# Fitting a helical minibinder to a glyoxalase-family protein

Target, a glyoxalase/fosfomycin resistance/dioxygenase domain-containing protein: MLTDSKLVAFAATAMPEQSIDFYSNVLNLNLIADTPFALVFDANGTTLRIQKVETVTVTEYTILGWEVKNIITTARDLANKGVQFKYYANMPQDDLGIWKTPDGTMVAWFNDPDGNTLSVTQISA

Starting binder, 91 residues: GLSPAERAALKAELAALEEERHPAHKTQGGIENQIAHMDLTEARKGEGGMSKEDRQAHAELKVKLKKSYAKLKPITDPLTAQINAVKAKLQ

The predicted pose of the binder on its target:
């Protein structure tokens, strides 16, 4: 049964030097290991393993997301570190790229160096 | 097998097709992400954790978003078919 097991997140990068800087310094995750095969980070107790590959096939789906307590503060911090938030046609987004759902949940999207879509979300109270 | 020149030509064709599809495909991705986050909130709050008004607003917005997605399929579907055909030749 997987109920008692920890989740390990997997992603891929063809740009390992840029990915180290992004995930370590922009996202402030703790780099555990840099091996010939992968970058390994600790993300608040979840292991994130980013495999080193020759090419990355990206999709438009969000592959990793962080639930945050204050999305405005988080988005400003990310923007100050050079993150450019993704804007979508027909989506009402503010100056920080934040979209607010009808229930009040707030979400912003951005890319990692390989073009994978990431998100930060503040679930409404 | 493919010659190096044939492989390069197919890779260039693939890149051009992906670039042509990208604006509509990105919009579809945004729509999928909006629906996914409304679904996430519904699941996290559960039965009784969302007002009827909020659930109704989610349902109405999902209908509008699905229609917007479908309006893009005449652009994206043929390009996706062409992209898949080129990828098959490169394997």

The target's site combined strand residues, including Trp99, Thr105 and Trp109, with loops carrying Glu60, Tyr88, Met91, Pro102, Asp103 and Ser124. The binder's first helix lay across this surface, while its second met the target's Pro102 and Asp103. All structures and binding changes described here were computed, not measured.

## The aromatic patch and its borders

The first design changed binder Gly30 to Ile and Glu32 to Ile. The glycine had grazed the target's Tyr88 and Met91, and the glutamate had rested against its Tyr61. Predicted affinity was far lower than for the starting binder, which remained the running best. No reliable pose emerged. A branched side chain may have crowded position 30, but the two replacements could not be separated.

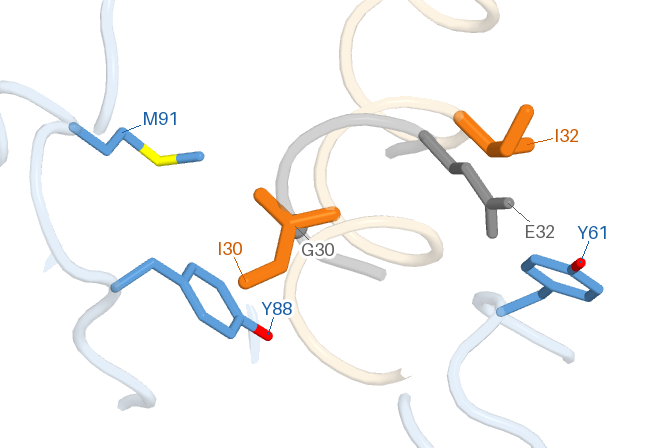
Binder Gly30 to Ile and Glu32 to Ile near target Tyr61, Tyr88 and Met91, with old side chains gray, new ones orange and target residues blue. Only one of the repeated predictions is pictured each time, with dashes for its possible hydrogen bonds; some don't hold up in repeat predictions, and the text doesn't count them.

Next, binder Lys26 changed to Tyr. The lysine had lain against the target's Glu60 and Tyr88 and hydrogen-bonded to its Tyr87 backbone. In short, binding was likely much worse. The binder could not be placed with confidence, so no contacts were available to explain the drop.

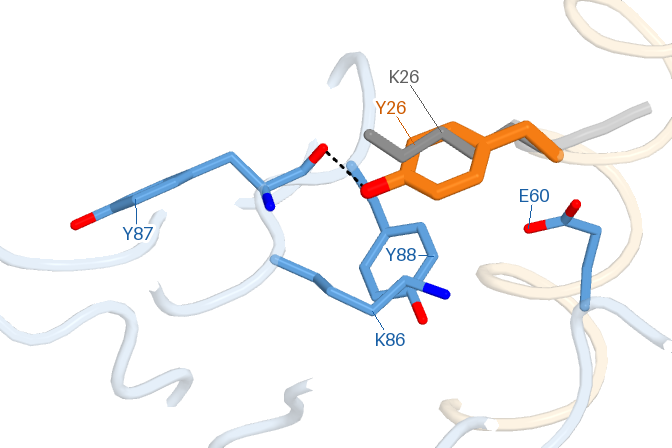
Binder Lys26 to Tyr near target Glu60, Lys86, Tyr87 and Tyr88.

Binder Gly30 to Asn was paired with Asp54 to Ser. The glycine had skimmed the target's Tyr88 and Met91, and the aspartate had touched its Asp103. Compared with the running best, the pair produced much looser predicted binding. Asn30 pressed against Tyr88 and Met91, while Ser54 hardly reached the target. Binder Leu40 gained contact with target Ile123, but binder Lys26 and His58 lost hydrogen bonds and Met38 left target Trp99. Filling the space at position 30 may have shifted the helix.

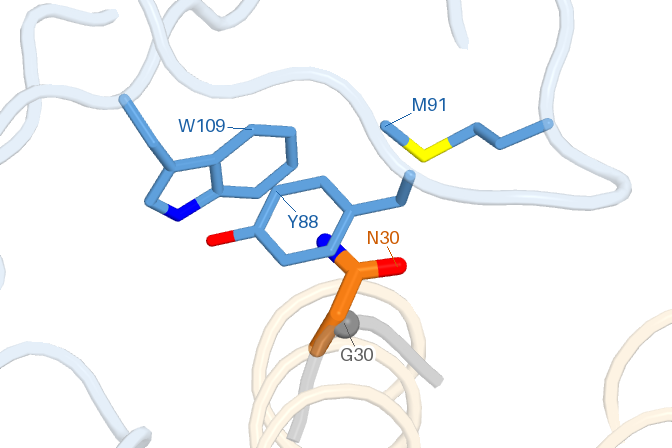
Binder Gly30 to Asn near target Tyr88, Met91 and Trp109.

Another design combined binder Gly30 to Leu, beside the target's Tyr88 and Met91, with Lys45 to Arg. The lysine had formed a salt bridge with target Asp103 and hydrogen bonds to Ser124 and the Ala125 backbone. Modelled affinity was far below the running best, and the pose was uncertain. Arginine preserved the charge, but its shape or the leucine's bulk could have been responsible.

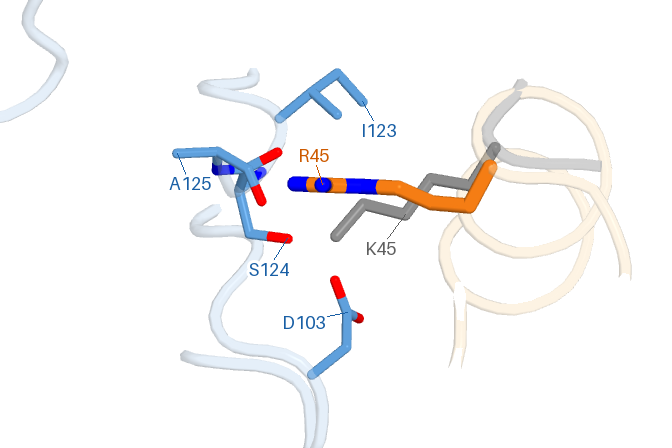
Binder Lys45 to Arg near target Asp103, Ile123, Ser124 and Ala125, overlaid on the earlier design's pose.

## Around the target's Pro102 and Asp103

Binder Leu61, which had leaned on the target's Pro102, became Lys. The likely result was much worse binding, and no dependable pose was found. Proline's ring offers a nonpolar surface, so a charged side chain probably made a poor substitute for leucine.

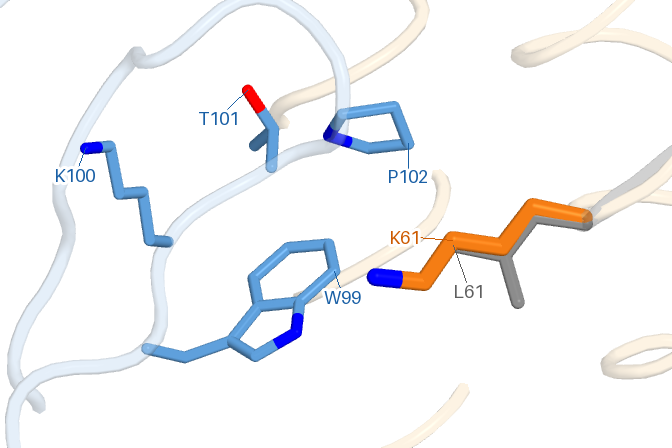
Binder Leu61 to Lys near target Trp99, Lys100, Thr101 and Pro102, overlaid on the earlier design's pose.

Binder Gly30 to Phe came with Arg44 to Asn. The glycine had sat close to the target's Tyr88 and Met91, and the arginine had made a salt bridge with its Glu67. Together they produced far looser predicted binding than the running best. The placement was unreliable. Either a large ring in a tight space or the removal of a charge pair could have accounted for this.

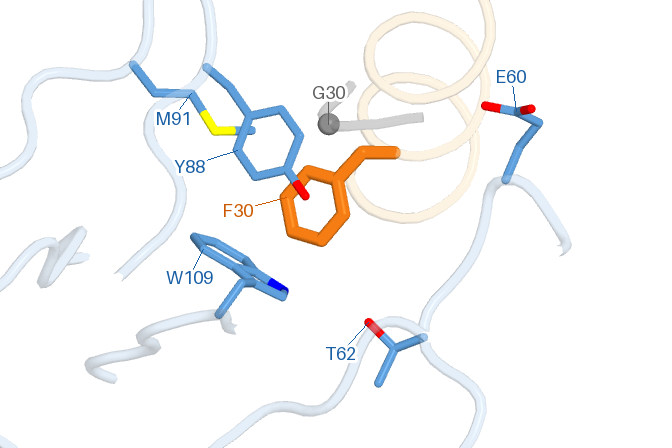
Binder Gly30 to Phe near target Glu60, Thr62, Tyr88, Met91 and Trp109.

Binder Ala57, in contact with the target's Pro102, changed to Leu. Predicted affinity was lower than for the running best. Leucine touched the same proline, and binder Leu40 reached target Ile123. The contacts did not explain the decline, though alanine may already have filled the available room.

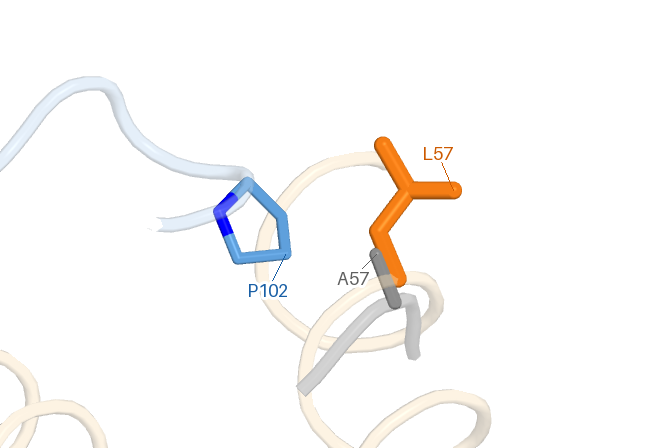
Binder Ala57 to Leu beside target Pro102.

Binder Lys45 to Glu reversed the charge of the residue that had held the target's Asp103, Ser124 and Ala125. Binding was likely worse. Glutamate only brushed Ser124, and the binder's Thr41 and His58 lost their hydrogen bonds to target Thr105 and Asp103, respectively. Putting one acid near another probably disturbed this whole polar network.

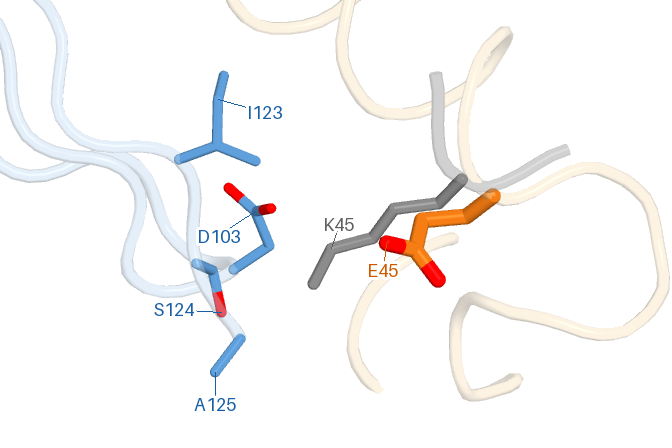
Binder Lys45 to Glu near target Asp103, Ile123, Ser124 and Ala125.

## Along the target's Tyr88, Met91 and Trp99

Binder Lys26 to Arg was combined with Met38 to Asn. The lysine had met the target's Glu60, Tyr87 and Tyr88, while the methionine had covered its Trp99, Thr101 and Pro102. Against the running best, this produced much looser modelled binding, with no convincing pose. A short polar amide would cover that largely nonpolar patch poorly, although the arginine may also have contributed.

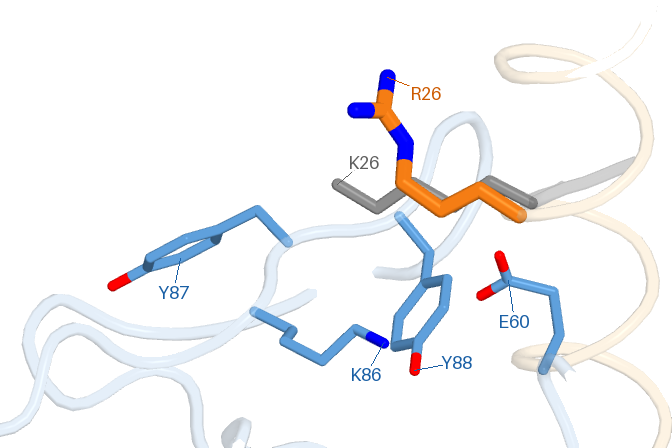
Binder Lys26 to Arg near target Glu60, Lys86, Tyr87 and Tyr88, overlaid on the earlier design's pose.

The next design changed binder Gly30 to Ala and Gln34 to Val. The glycine had lightly touched the target's Tyr88 and Met91, and the glutamine had lain along its Met91 and Trp99. Computed affinity was far lower than for the running best. The binder's position was unresolved. Valine is short, branched and less favorable in helices, but even alanine might have crowded position 30.

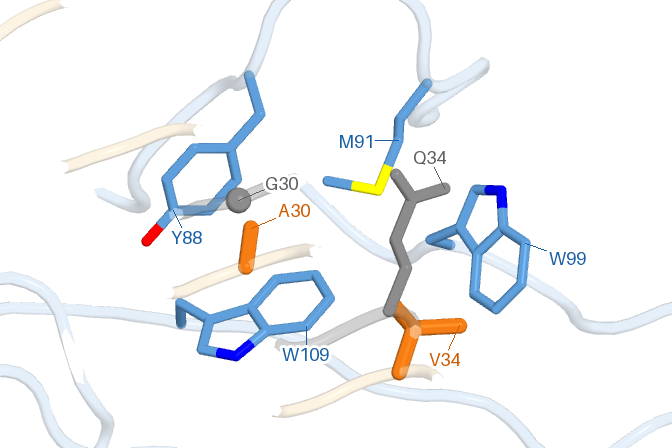
Binder Gln34 to Val and Gly30 to Ala near target Tyr88, Met91, Trp99 and Trp109.

Binder Lys26 to Tyr was then paired with Gln34 to Met. The lysine had contacted the target's Glu60, Tyr87 and Tyr88, and the glutamine its Met91 and Trp99. Binding was likely better, and this design became the running best. Tyr26 kept the lysine's contacts and added target Lys86. Met34 met the same partners as glutamine, with a flexible nonpolar side chain that probably suited them better. Elsewhere, binder Met38 lost contact with target Thr101, and the Lys45 salt bridge opened. Since the tyrosine had fared badly alone, methionine evidently mattered, but whether it needed the tyrosine went untested.

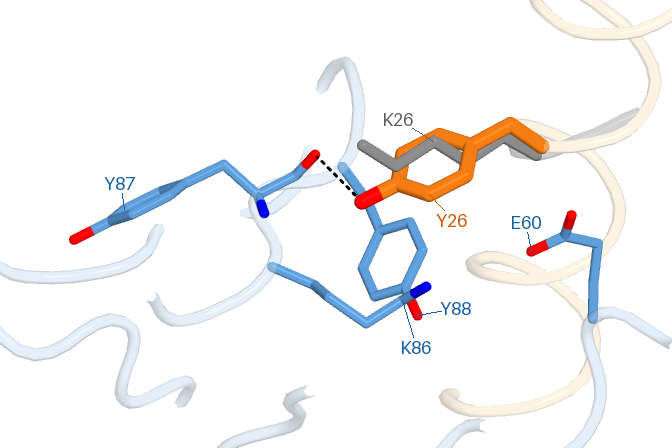
Binder Lys26 to Tyr near target Glu60, Lys86, Tyr87 and Tyr88.

With both replacements carried forward, binder His37 changed to Ala. The histidine had rested on the target's Val107, Trp109 and Thr121. Compared with the running best, this produced tighter predicted binding, so it became the new running best. Alanine made only faint contact with target Trp99, Thr101 and Val107, but its neighbors gained. Binder Met38 recovered target Thr101, Leu40 reached target Ile123, and Thr41 hydrogen-bonded to target Asp103. Removing the ring may have let the helix settle more closely. The Lys45 salt bridge was also present in this design.

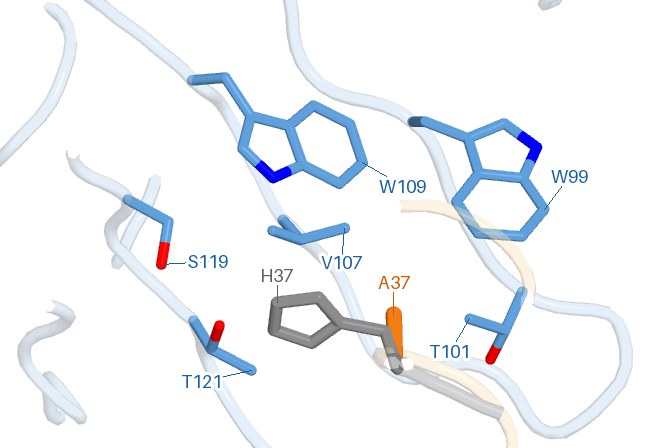
Binder His37 to Ala near target Trp99, Thr101, Val107, Trp109, Ser119 and Thr121.

## The polar network and the rim

On the binder carrying Tyr26, Met34 and Ala37, Asp54 changed to Ser. The aspartate had touched the target's Asp103. Predicted affinity was similar, and the running best stayed. Serine hydrogen-bonded to Asp103, while binder Thr41 and His58 lost their bonds to it, so gains and losses may have cancelled. This hinted that Asn30 had been the costlier half of the earlier pair, although the surrounding sequence now differed.

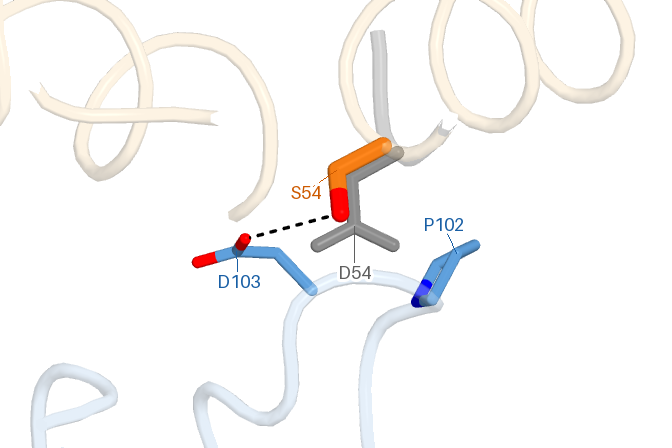
Binder Asp54 to Ser near target Pro102 and Asp103.

Binder Glu32, by now only grazing the target's Tyr61, became Gln. There was likely no change in binding, and the replacement was not kept. Glutamine was just as peripheral, though binder Asn33 gained contact with that tyrosine. The charge at position 32 appeared to matter little.

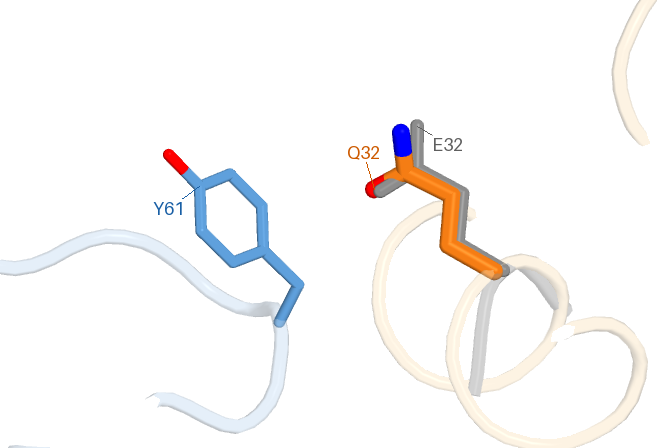
Binder Glu32 to Gln beside target Tyr61.

Binder Thr41, which had hydrogen-bonded to the target's Asp103 and Thr105, changed to His. This produced far looser predicted binding than the running best. Histidine kept both bonds and added one to target Ser124, but binder Lys45 lost its hold on Asp103 and Ser124. The larger ring probably displaced the lysine, gaining a hydrogen bond at the expense of more useful interactions.

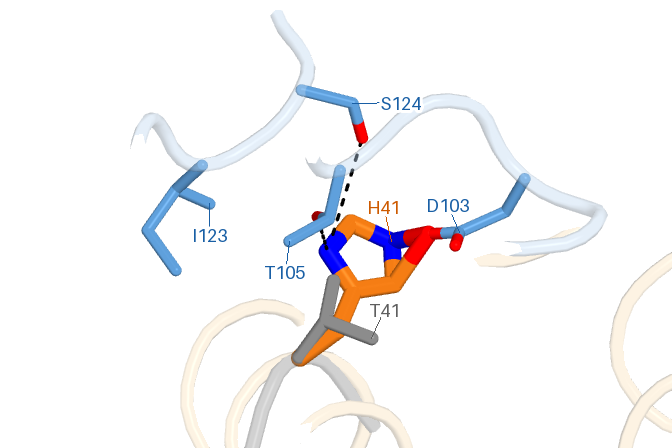
Binder Thr41 to His near target Asp103, Thr105, Ile123 and Ser124.

Binder Leu40 to Lys came with Asp54 to Asn. The leucine had lain against the target's Ile123, and the aspartate against its Asp103. Modelled affinity was far below the running best, and no trustworthy pose resulted. Because position 54 had tolerated serine, a charge beside nonpolar Ile123 seemed the likelier cause, though it was not tested alone.

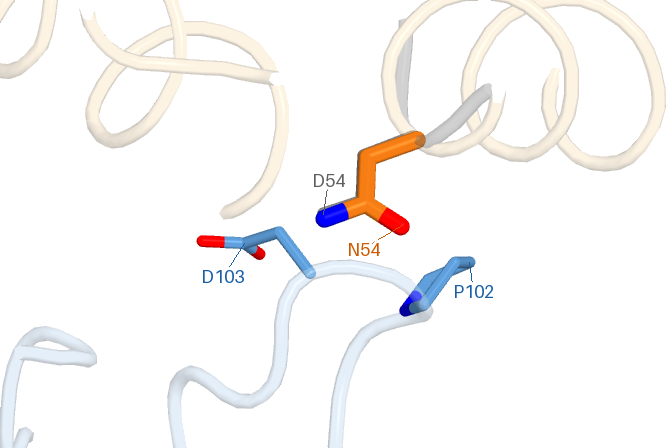
Binder Asp54 to Asn near target Pro102 and Asp103, overlaid on the earlier design's pose.

Binder His25, which had contacted the target's Glu60, changed to Arg. Binding was likely unchanged, and the running best stood. Arginine scarcely reached Glu60 and formed no salt bridge with it, while binder Lys45 lost its bridge to target Asp103. Opposite charges at the rim evidently did not guarantee a pairing.

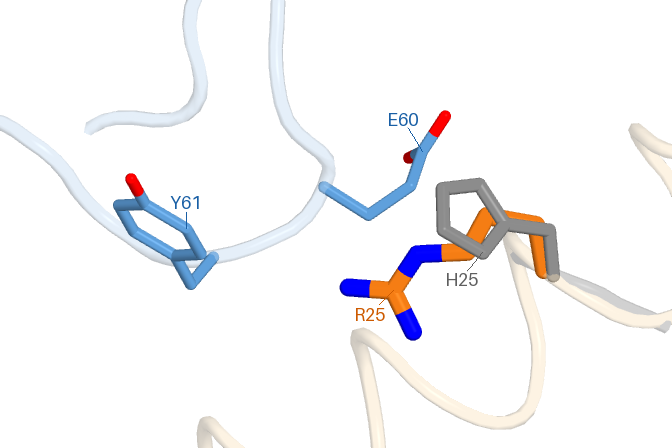
Binder His25 to Arg near target Glu60 and Tyr61.

Binder Lys45 to Glu was combined with Ala57 to Val. The lysine had engaged the target's Asp103, Ser124 and Ala125, and the alanine its Pro102. The pair produced much looser computed binding than the running best, without a settled pose. Charge reversal at 45 and added bulk at 57 had each been unfavorable earlier, so both may have contributed.

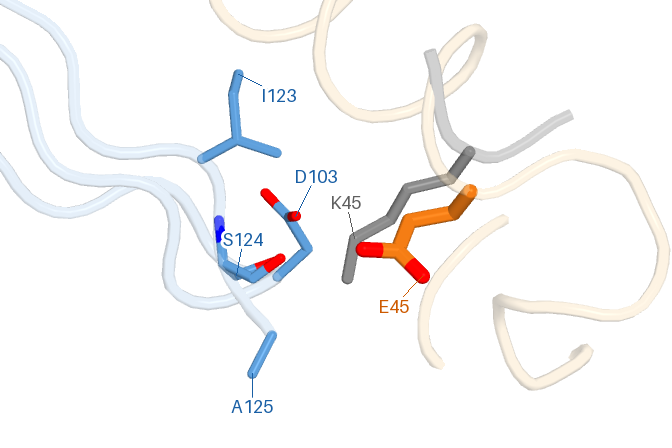
Binder Lys45 to Glu near target Asp103, Ile123, Ser124 and Ala125, overlaid on the earlier design's pose.

## The interface as a whole

The best design carried Lys26 to Tyr, Gln34 to Met and His37 to Ala. It had a confidently modelled interface and was predicted to bind far better than the starting binder.

Final binder: GLSPAERAALKAELAALEEERHPAHYTQGGIENMIAAMDLTEARKGEGGMSKEDRQAHAELKVKLKKSYAKLKPITDPLTAQINAVKAKLQ

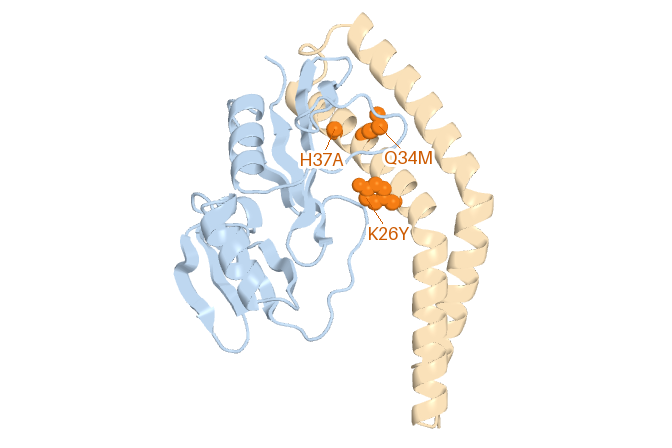
The final complex, with the target pale blue, the binder pale orange and side chains that differ from the start as orange spheres.

The predictions favored nonpolar coverage of the target's Met91, Trp99, Pro102 and Ile123, supplied by binder Met34, Met38, Leu40 and Leu61. Binder Tyr26 suited the target's Tyr88 loop when Met34 accompanied it. Small side chains were preferred at binder positions 37 and 57. Gly30 looked safest left alone, although every replacement there had come with a second change.

For polar contacts, the predictions favored a compact Thr41 and a positive Lys45 on the binder, facing the target's Asp103, Thr105 and Ser124. The best design also retained Arg44 against target Glu67, His58 against target Asp103, and Asn33, never varied, bonded to target Glu60, Thr62 and Tyr88. Binder positions 25, 32 and 54 each tolerated a replacement. The changes to avoid, according to these predictions, were charges on the nonpolar contacts, an acid at binder position 45, and extra bulk that displaced a well-placed neighbor.